Client: The target is a DUF4170 domain-containing protein from Alphaproteobacteria.

Target sequence: MVLCMASFWVIGGEYTDTTFTKLIAGKKKEKYGPFRTYDQAFAIWSEKSWKTFDDCFIRYKIIKKKSR

Starting binder: MTKEEILKAFKSLDKESAKKVFKELTSDNFTKEELKEISKEMTEWHQEKAKTQGDKSKKIKAMYLTFQQLIEMKLEARS

Predicted structure:
């Protein structure tokens, strides 16, 4: 049986405000993955969040997607 | 680092201190209850700064939001 696993992604970029709902048009949307584990995605999330920690409009989040 | 040391380092607004806080919170050195208390005290501190200074500094807000997200993720992963 093929392993039925979720995949994890880190998505983010610069948002229009600190509600983190709408990315600024014309700015790079960042997406990293797929990762097999949450911990792998967390490592990337940590690196990106630390590099941008002084910009309150930049945020990254980990999303989980069910794989087929 | 202890909970008290984490909070002192966070409140210093120093980049090197913030790096230590980030590393310590990423590790599994704190209990779920300690993480909740750290989050609560950071929130209260940030709210007080917003009242007295009008929250004009983007750095204060950026650090606060980043550390709150980190703590929320650690709490979610533990339970």
């Amino acid at each position: 049986m093929v392993l039925c696993m979720a995949s994890f992604w880190v998505i983010g970029g610069e948002y229009t405000d600190t509600t983190f709902t709408k990315l600024i048009a014309g700015k790079k949307k960042e997406k990293y993955g797929p990762f097999r584990t949450y911990d792998q995605a967390f490592a990337i999330w940590s690196e990106k969040s630390w590099k941008t920690f002084d910009d309150c409009f930049i945020r990254y989040k980990i999303i989980k997607k069910k794989s087929r | 680092m202890t909970k008290e040391e984490i909070l002192k380092a966070f409140k210093s607004l120093d980049k090197e201190s913030a790096k230590k806080v980030f590393k310590e919170l990423t590790s599994d050195n704190f209990t779920k209850e300690e993480l909740k208390e750290i989050s609560k005290e950071m929130t209260e501190w940030h709210q007080e700064k917003a009242k007295t200074q009008g929250d004009k500094s983007k750095k204060i807000k950026a650090m606060y939001l980043t550390f709150q997200q980190l703590i929320e993720m650690k709490l979610e992963a533990r339970s």

Consultant: All structures and binding changes here are computational predictions, unconfirmed by measurement.

Client: Is the Phe22Ala, Met63Leu, Gln69Val mutant predicted to bind better?

Consultant: No, it is predicted to bind worse. Ala22 gives up the ring's contacts with target Trp45 and Ser46, and Val69 cannot keep the hydrogen bonds to target Arg59 and Tyr60. Leu63 adds target Trp50, apparently without compensating. The start remains our baseline, which each mutant builds on unless another replaces it.

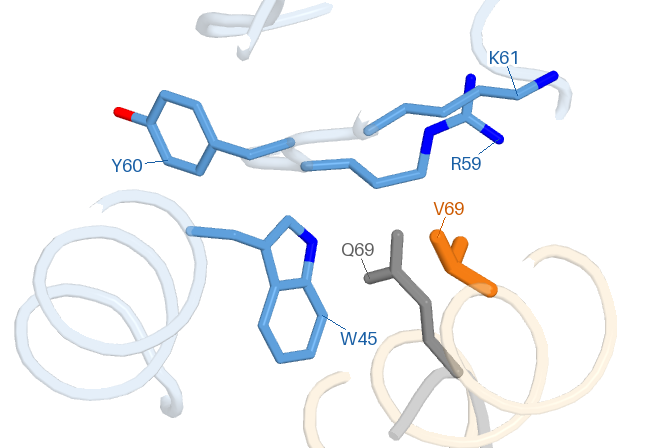
Gln69Val near target Trp45, Arg59 and Tyr60, with the old side chain gray, the new orange and target residues blue. These views use one predicted model apiece and draw its polar contacts as dashes; the text follows the consensus of the predictions, so the two can differ.

Client: Does Lys19Ser, Phe22Asp, Leu70Tyr enhance modelled binding?

Consultant: No, it sharply reduces predicted binding, and no reliable pose emerges. The original residues cover target Phe42, Trp45 and Trp50, an aromatic surface that probably suits a charged aspartate poorly.

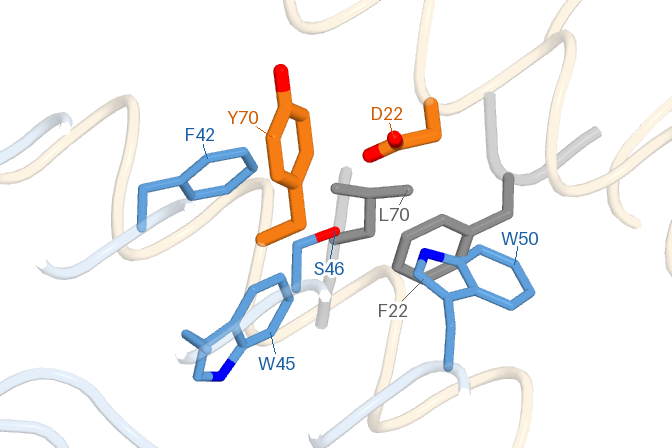
Leu70Tyr and Phe22Asp with target Phe42, Trp45 and Trp50.

Client: Does Ala18Gly, Gln69Asp show higher predicted affinity than the baseline?

Consultant: No, computed affinity is diminished. Gly18 only grazes target Trp50, where alanine rests against it. Asp69 forms a salt bridge with target Arg59 but loses glutamine's hydrogen bond to the target's Tyr60 backbone.

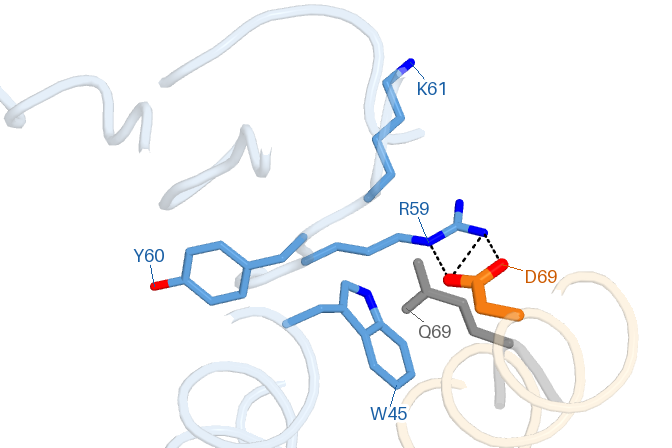
Gln69Asp with target Trp45, Arg59 and Tyr60.

Client: Is Ala62Met, Met73Phe, Lys74Ala expected to impair binding?

Consultant: Yes, predicted binding is impaired. Met62 loses target Asp54 and Asp55, while Phe73 leaves target Trp45 and Ile62 for Tyr38 and Asp39. The binder shifts, perhaps to accommodate the added bulk.

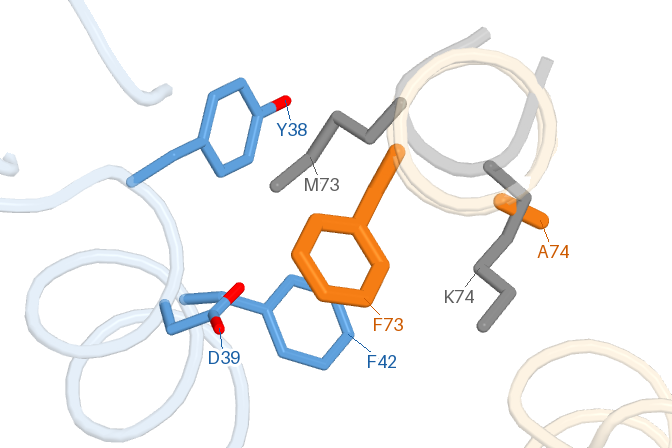
Met73Phe and Lys74Ala near target Tyr38, Asp39 and Phe42, with the old binder overlaid on the new pose.

Client: Do Lys58Gly and Met73Val make the modelled binding better?

Consultant: No, it is predicted to be worse. Gly58 nearly lets go of target Cys56. Val73 gains target Tyr38 but loses Ile62, probably because valine lacks methionine's reach.

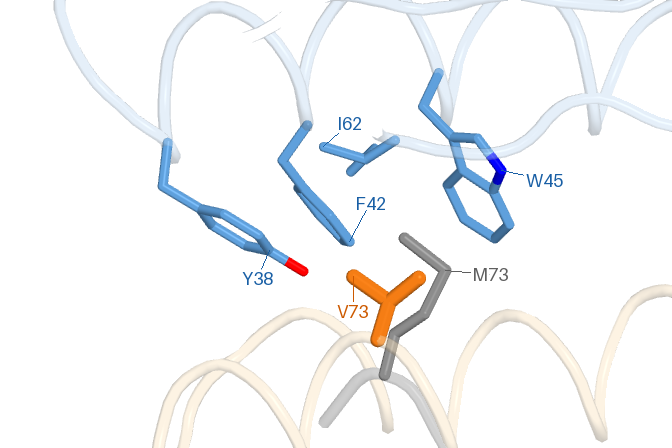
Met73Val with target Tyr38, Phe42, Trp45 and Ile62.

Client: Does the Ala18Met, Phe22Tyr, Ala62Leu mutant enhance predicted binding?

Consultant: No, it reduces computed binding. Met18 and Tyr22 gain aromatic neighbors, but Leu62 trades target Asp54 and Asp55 for Phe20 and Arg59. The pose moves again, suggesting limited room at binder position 62.

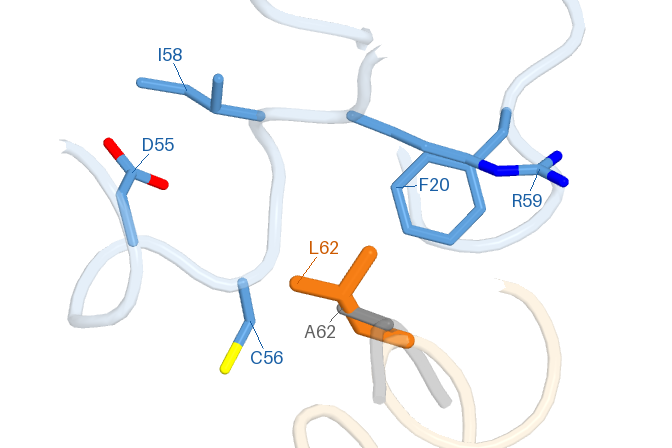
Ala62Leu near target Phe20, Cys56 and Arg59, with the old binder overlaid on the new pose.

Client: Is computed affinity enhanced with Phe22Met, Ala62Val, Lys74Gln?

Consultant: No, the prediction is diminished affinity. Met22 exchanges target Ser46 for Phe42, and Gln74 hydrogen-bonds to target Tyr38. Even valine at binder position 62 comes with a displaced pose and loss of both target aspartates.

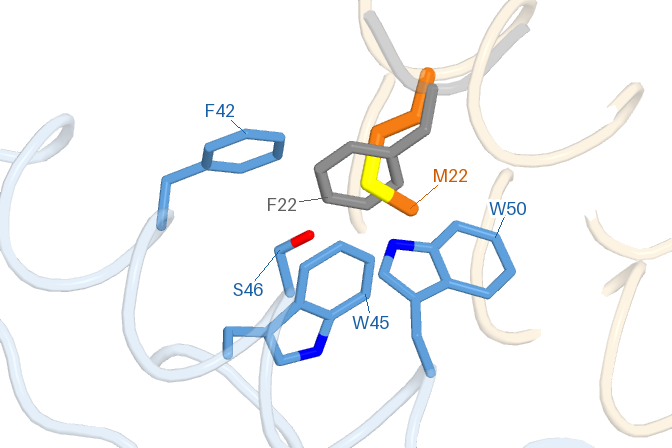
Phe22Met near target Phe42, Trp45 and Trp50, with the old binder overlaid on the new pose.

Client: Does Thr26Trp, Lys58Glu, Leu65Lys impair modelled binding?

Consultant: Yes, predicted binding is severely impaired, with no dependable placement. The replaced residues touch target Phe42, Cys56, Thr18 and Phe20. A charge beside Phe20 or a bulky ring beside Phe42 could be responsible.

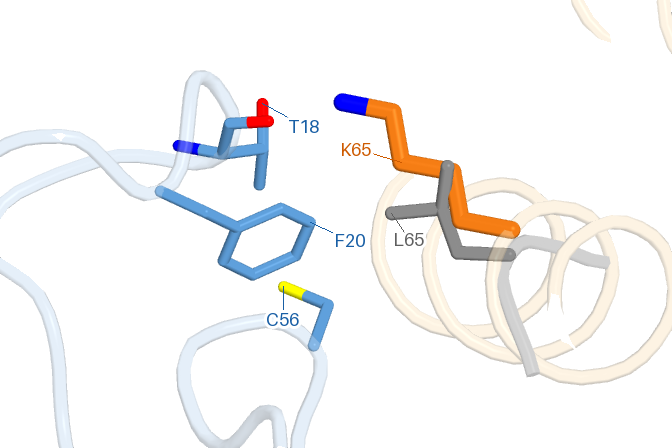
Leu65Lys overlaid on the baseline pose, with target Thr18, Phe20 and Cys56.

Client: Is Phe22Tyr with Leu70Phe expected to bind better?

Consultant: No, it is predicted to bind far worse, and its pose is uncertain. Both original side chains lean on target Trp45, so enlarging them together may crowd that spot.

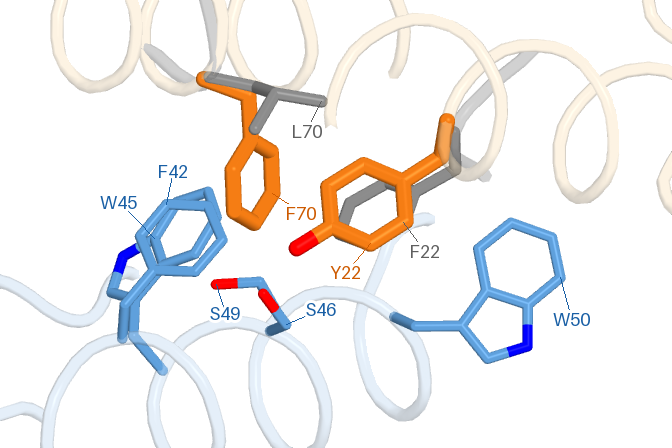
Phe22Tyr and Leu70Phe overlaid on the baseline pose, with target Phe42, Trp45 and Trp50.

Client: Does Phe22Gln, Ala62Thr, Met73Asp enhance computed binding?

Consultant: No, it reduces predicted binding. In a shifted pose, Gln22 hydrogen-bonds to target Ser46 and Trp50, and Thr62 to the target's Cys56 backbone, but Asp73 abandons target Phe42, Trp45 and Ile62. The polar gains seemingly fail to repay lost hydrophobic packing.

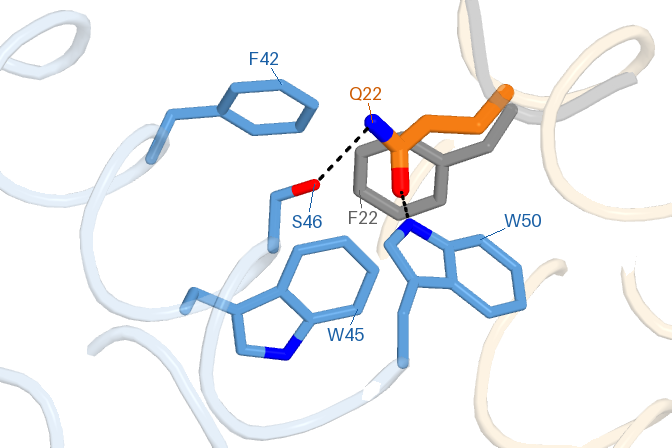
Phe22Gln near target Ser46 and Trp50, with the old binder overlaid on the new pose.

Client: Does Ala62Thr, Gln69Lys, Glu72Lys show enhanced predicted affinity?

Consultant: No, modelled affinity is greatly diminished, leaving no trustworthy structure. Binder positions 69 and 72 lie near target Arg59 in the baseline, so repulsion between positive charges is plausible.

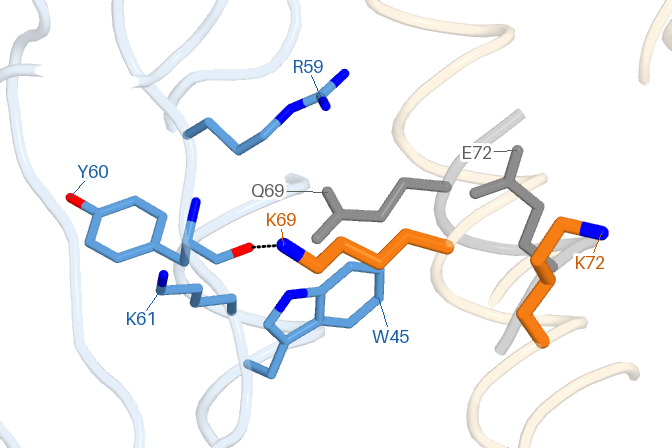
Gln69Lys and Glu72Lys with target Trp45, Arg59 and Lys61.

Client: Is Thr66Lys, Met73Leu, Glu76Ala predicted to impair binding?

Consultant: No, it improves predicted binding and becomes the baseline. Where threonine hardly reaches the target, Lys66 lies against target Ser49 and Phe53 and hydrogen-bonds to the backbone of Thr52, Asp55 and Ile58. Backbone carbonyls are good partners for its positive tip. Leu73 keeps methionine's hydrophobic contacts and adds a backbone hydrogen bond to target Tyr38, while Ala76 makes no lasting contact. No substitution can be credited alone.

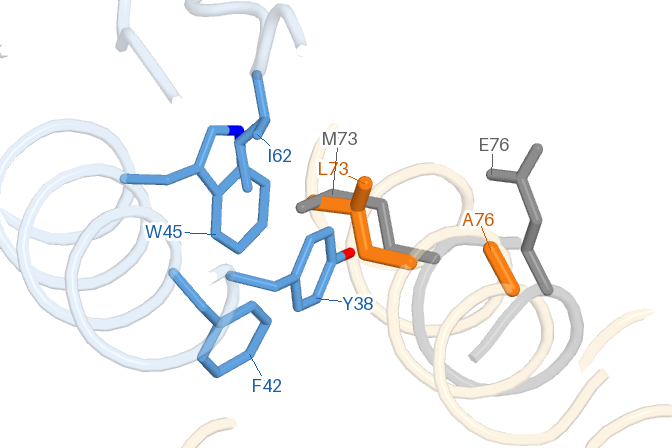
Met73Leu and Glu76Ala with target Tyr38, Phe42, Trp45 and Ile62.

Client: Do Phe22Val, Ala62Arg and Gln69Arg make predicted binding better?

Consultant: No, computed binding is much worse, with no credible pose. Likely liabilities are less coverage of target Trp45 and Trp50, bulk at binder position 62 and a positive charge facing target Arg59.

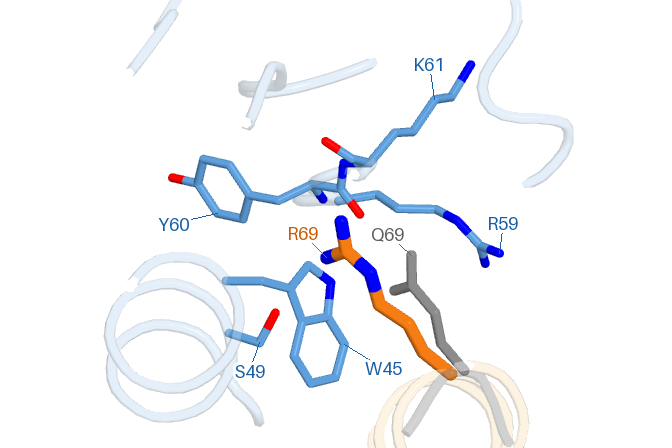
Gln69Arg overlaid on the baseline pose, with target Trp45, Arg59 and Tyr60.

Client: Does the Ala18Leu, Lys19Met, Lys66Met mutant enhance modelled binding?

Consultant: No, it reduces predicted binding. Leu18 and Met19 still touch target Trp50, though Leu18 loses target Phe53. Met66 preserves lysine's packing but not its hydrogen bonds to the target backbone, which suggests the amino group matters.

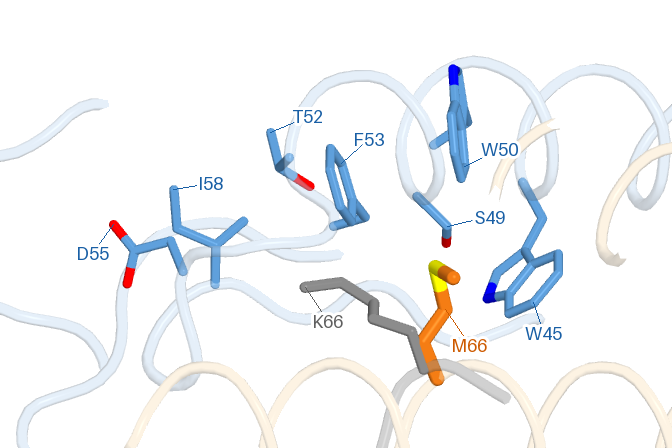
Lys66Met with target Ser49, Thr52, Phe53, Asp55 and Ile58.

Client: Does Ser17Arg, Lys59Leu, Gln69Asp show higher computed affinity than the baseline?

Consultant: Yes, predicted affinity is enhanced, and all three carry forward. Leu59 newly touches target Asp54, which also gains a salt bridge from binder Lys15. Asp69 trades glutamine's hydrogen bonds for a salt bridge with target Arg59, and Arg17 has no stable partner. Gln69Asp also appears in an earlier losing mutant, so its value may depend on context, or its companions may supply the gain.

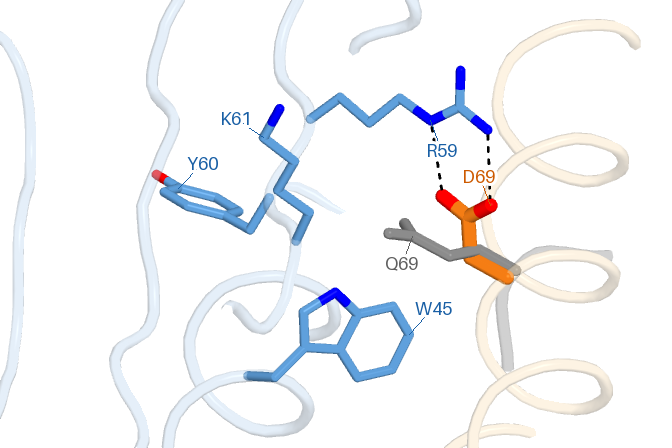
Gln69Asp with target Trp45, Arg59 and Tyr60.

Client: Does Phe22Tyr, Leu65Ser impair predicted binding?

Consultant: Yes, modelled binding is badly impaired. Tyr22 keeps target Trp45 and Trp50 but loses Ser49 and Phe53, and small, polar Ser65 only brushes target Phe20. Both substitutions appear to thin the hydrophobic packing.

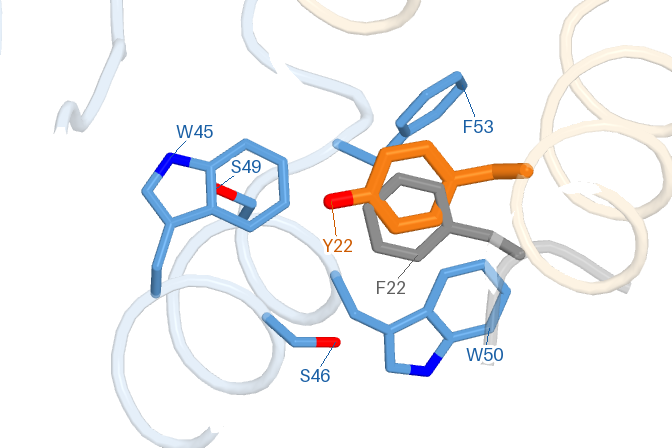
Phe22Tyr with target Trp45, Ser49, Trp50 and Phe53.

Client: Is Lys66Arg, Leu73Lys, Ala77Gly expected to bind better?

Consultant: No, it is predicted to bind far worse. Arg66 and Lys73 retain most contacts, Gly77 almost loses target Tyr38, and some packing on target Asp54, Asp55 and Cys56 disappears. The contacts hardly explain so large a drop, though placing Lys73's charge among hydrophobic residues may contribute.

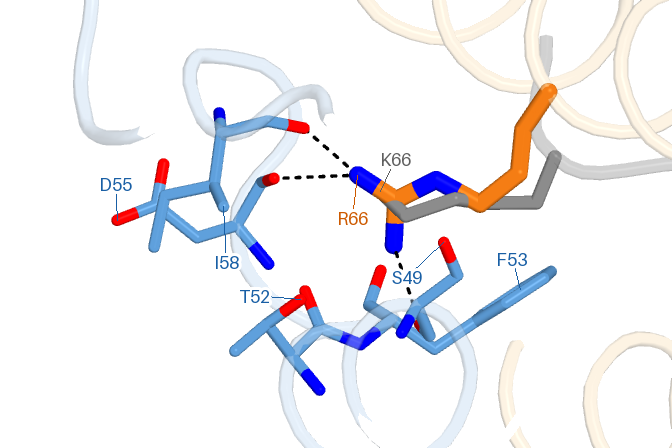
Lys66Arg with target Ser49, Thr52, Asp55 and Ile58.

Client: Does Ala18Gly, Thr26Val enhance computed binding?

Consultant: Yes, it enhances predicted binding, and both join the baseline. Val26 keeps target Phe42 and adds Ser46, and a methyl in place of a hydroxyl plausibly suits that aromatic neighbor. Gly18 largely withdraws from target Phe53. Since it also occurs in a losing mutant, its own effect is unclear.

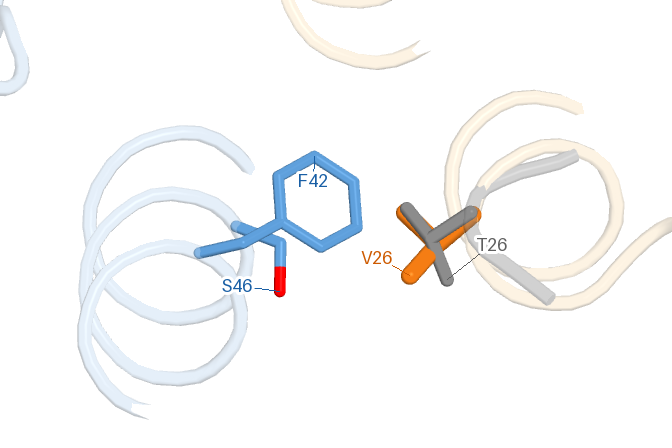
Thr26Val with target Phe42 and Ser46.

Client: Does Gly18Phe, Asp69Asn, Leu73Tyr show enhanced modelled affinity?

Consultant: No, predicted affinity is greatly diminished. Asn69 replaces the salt bridge to target Arg59 with a hydrogen bond, while Phe18 meets target Phe53 and Tyr73 bonds to the target's Ile62 backbone. Lost charge pairing or added bulk may outweigh those gains.

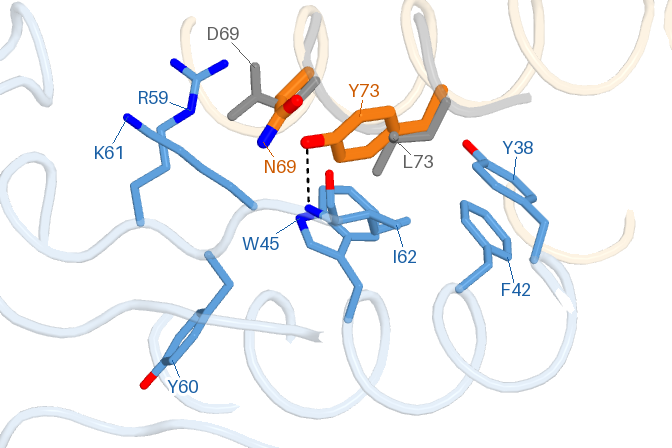
Leu73Tyr and Asp69Asn with target Phe42, Trp45, Arg59 and Ile62.

Client: Which design comes out best overall?

Consultant: The current baseline, predicted to bind far better than the start. It carries Ser17Arg, Ala18Gly, Thr26Val, Lys59Leu, Thr66Lys, Gln69Asp, Met73Leu and Glu76Ala.

Final binder: MTKEEILKAFKSLDKERGKKVFKELVSDNFTKEELKEISKEMTEWHQEKAKTQGDKSKLIKAMYLKFQDLIELKLAARS

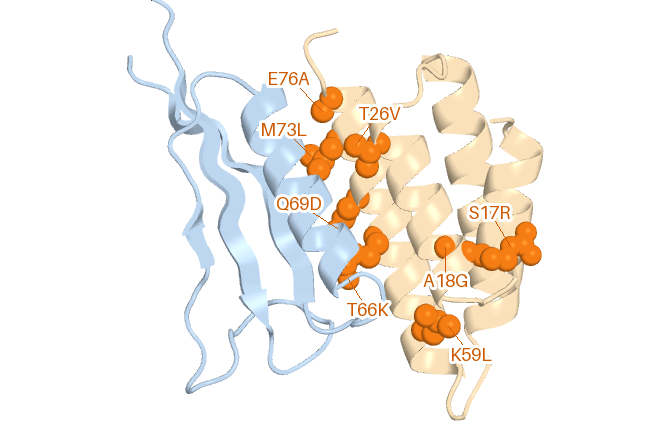
The final complex, with the target pale blue, the binder pale orange and side chains that differ from the start as orange spheres.

Client: What does this target want from a binder?

Consultant: The predictions favor hydrophobic side chains over its aromatic surface: binder Phe22 against target Trp45, Trp50 and Phe53, binder Val26, Leu70 and Leu73 around target Phe42, and binder Leu65 on target Phe20. They also favor well-placed charges, with binder Lys66 reaching the target backbone at Thr52, Asp55 and Ile58, and binder Asp69 pairing with target Arg59. Target Asp54 takes a salt bridge from binder Lys15 and packing from binder Leu59.

On the binder, they suggest keeping Ala62 small and avoiding positive charge at 69, polar replacements at 22 or 65, rings at 70 or 73, and charge at 73. Because the substitutions come in groups, each of these preferences is an inference.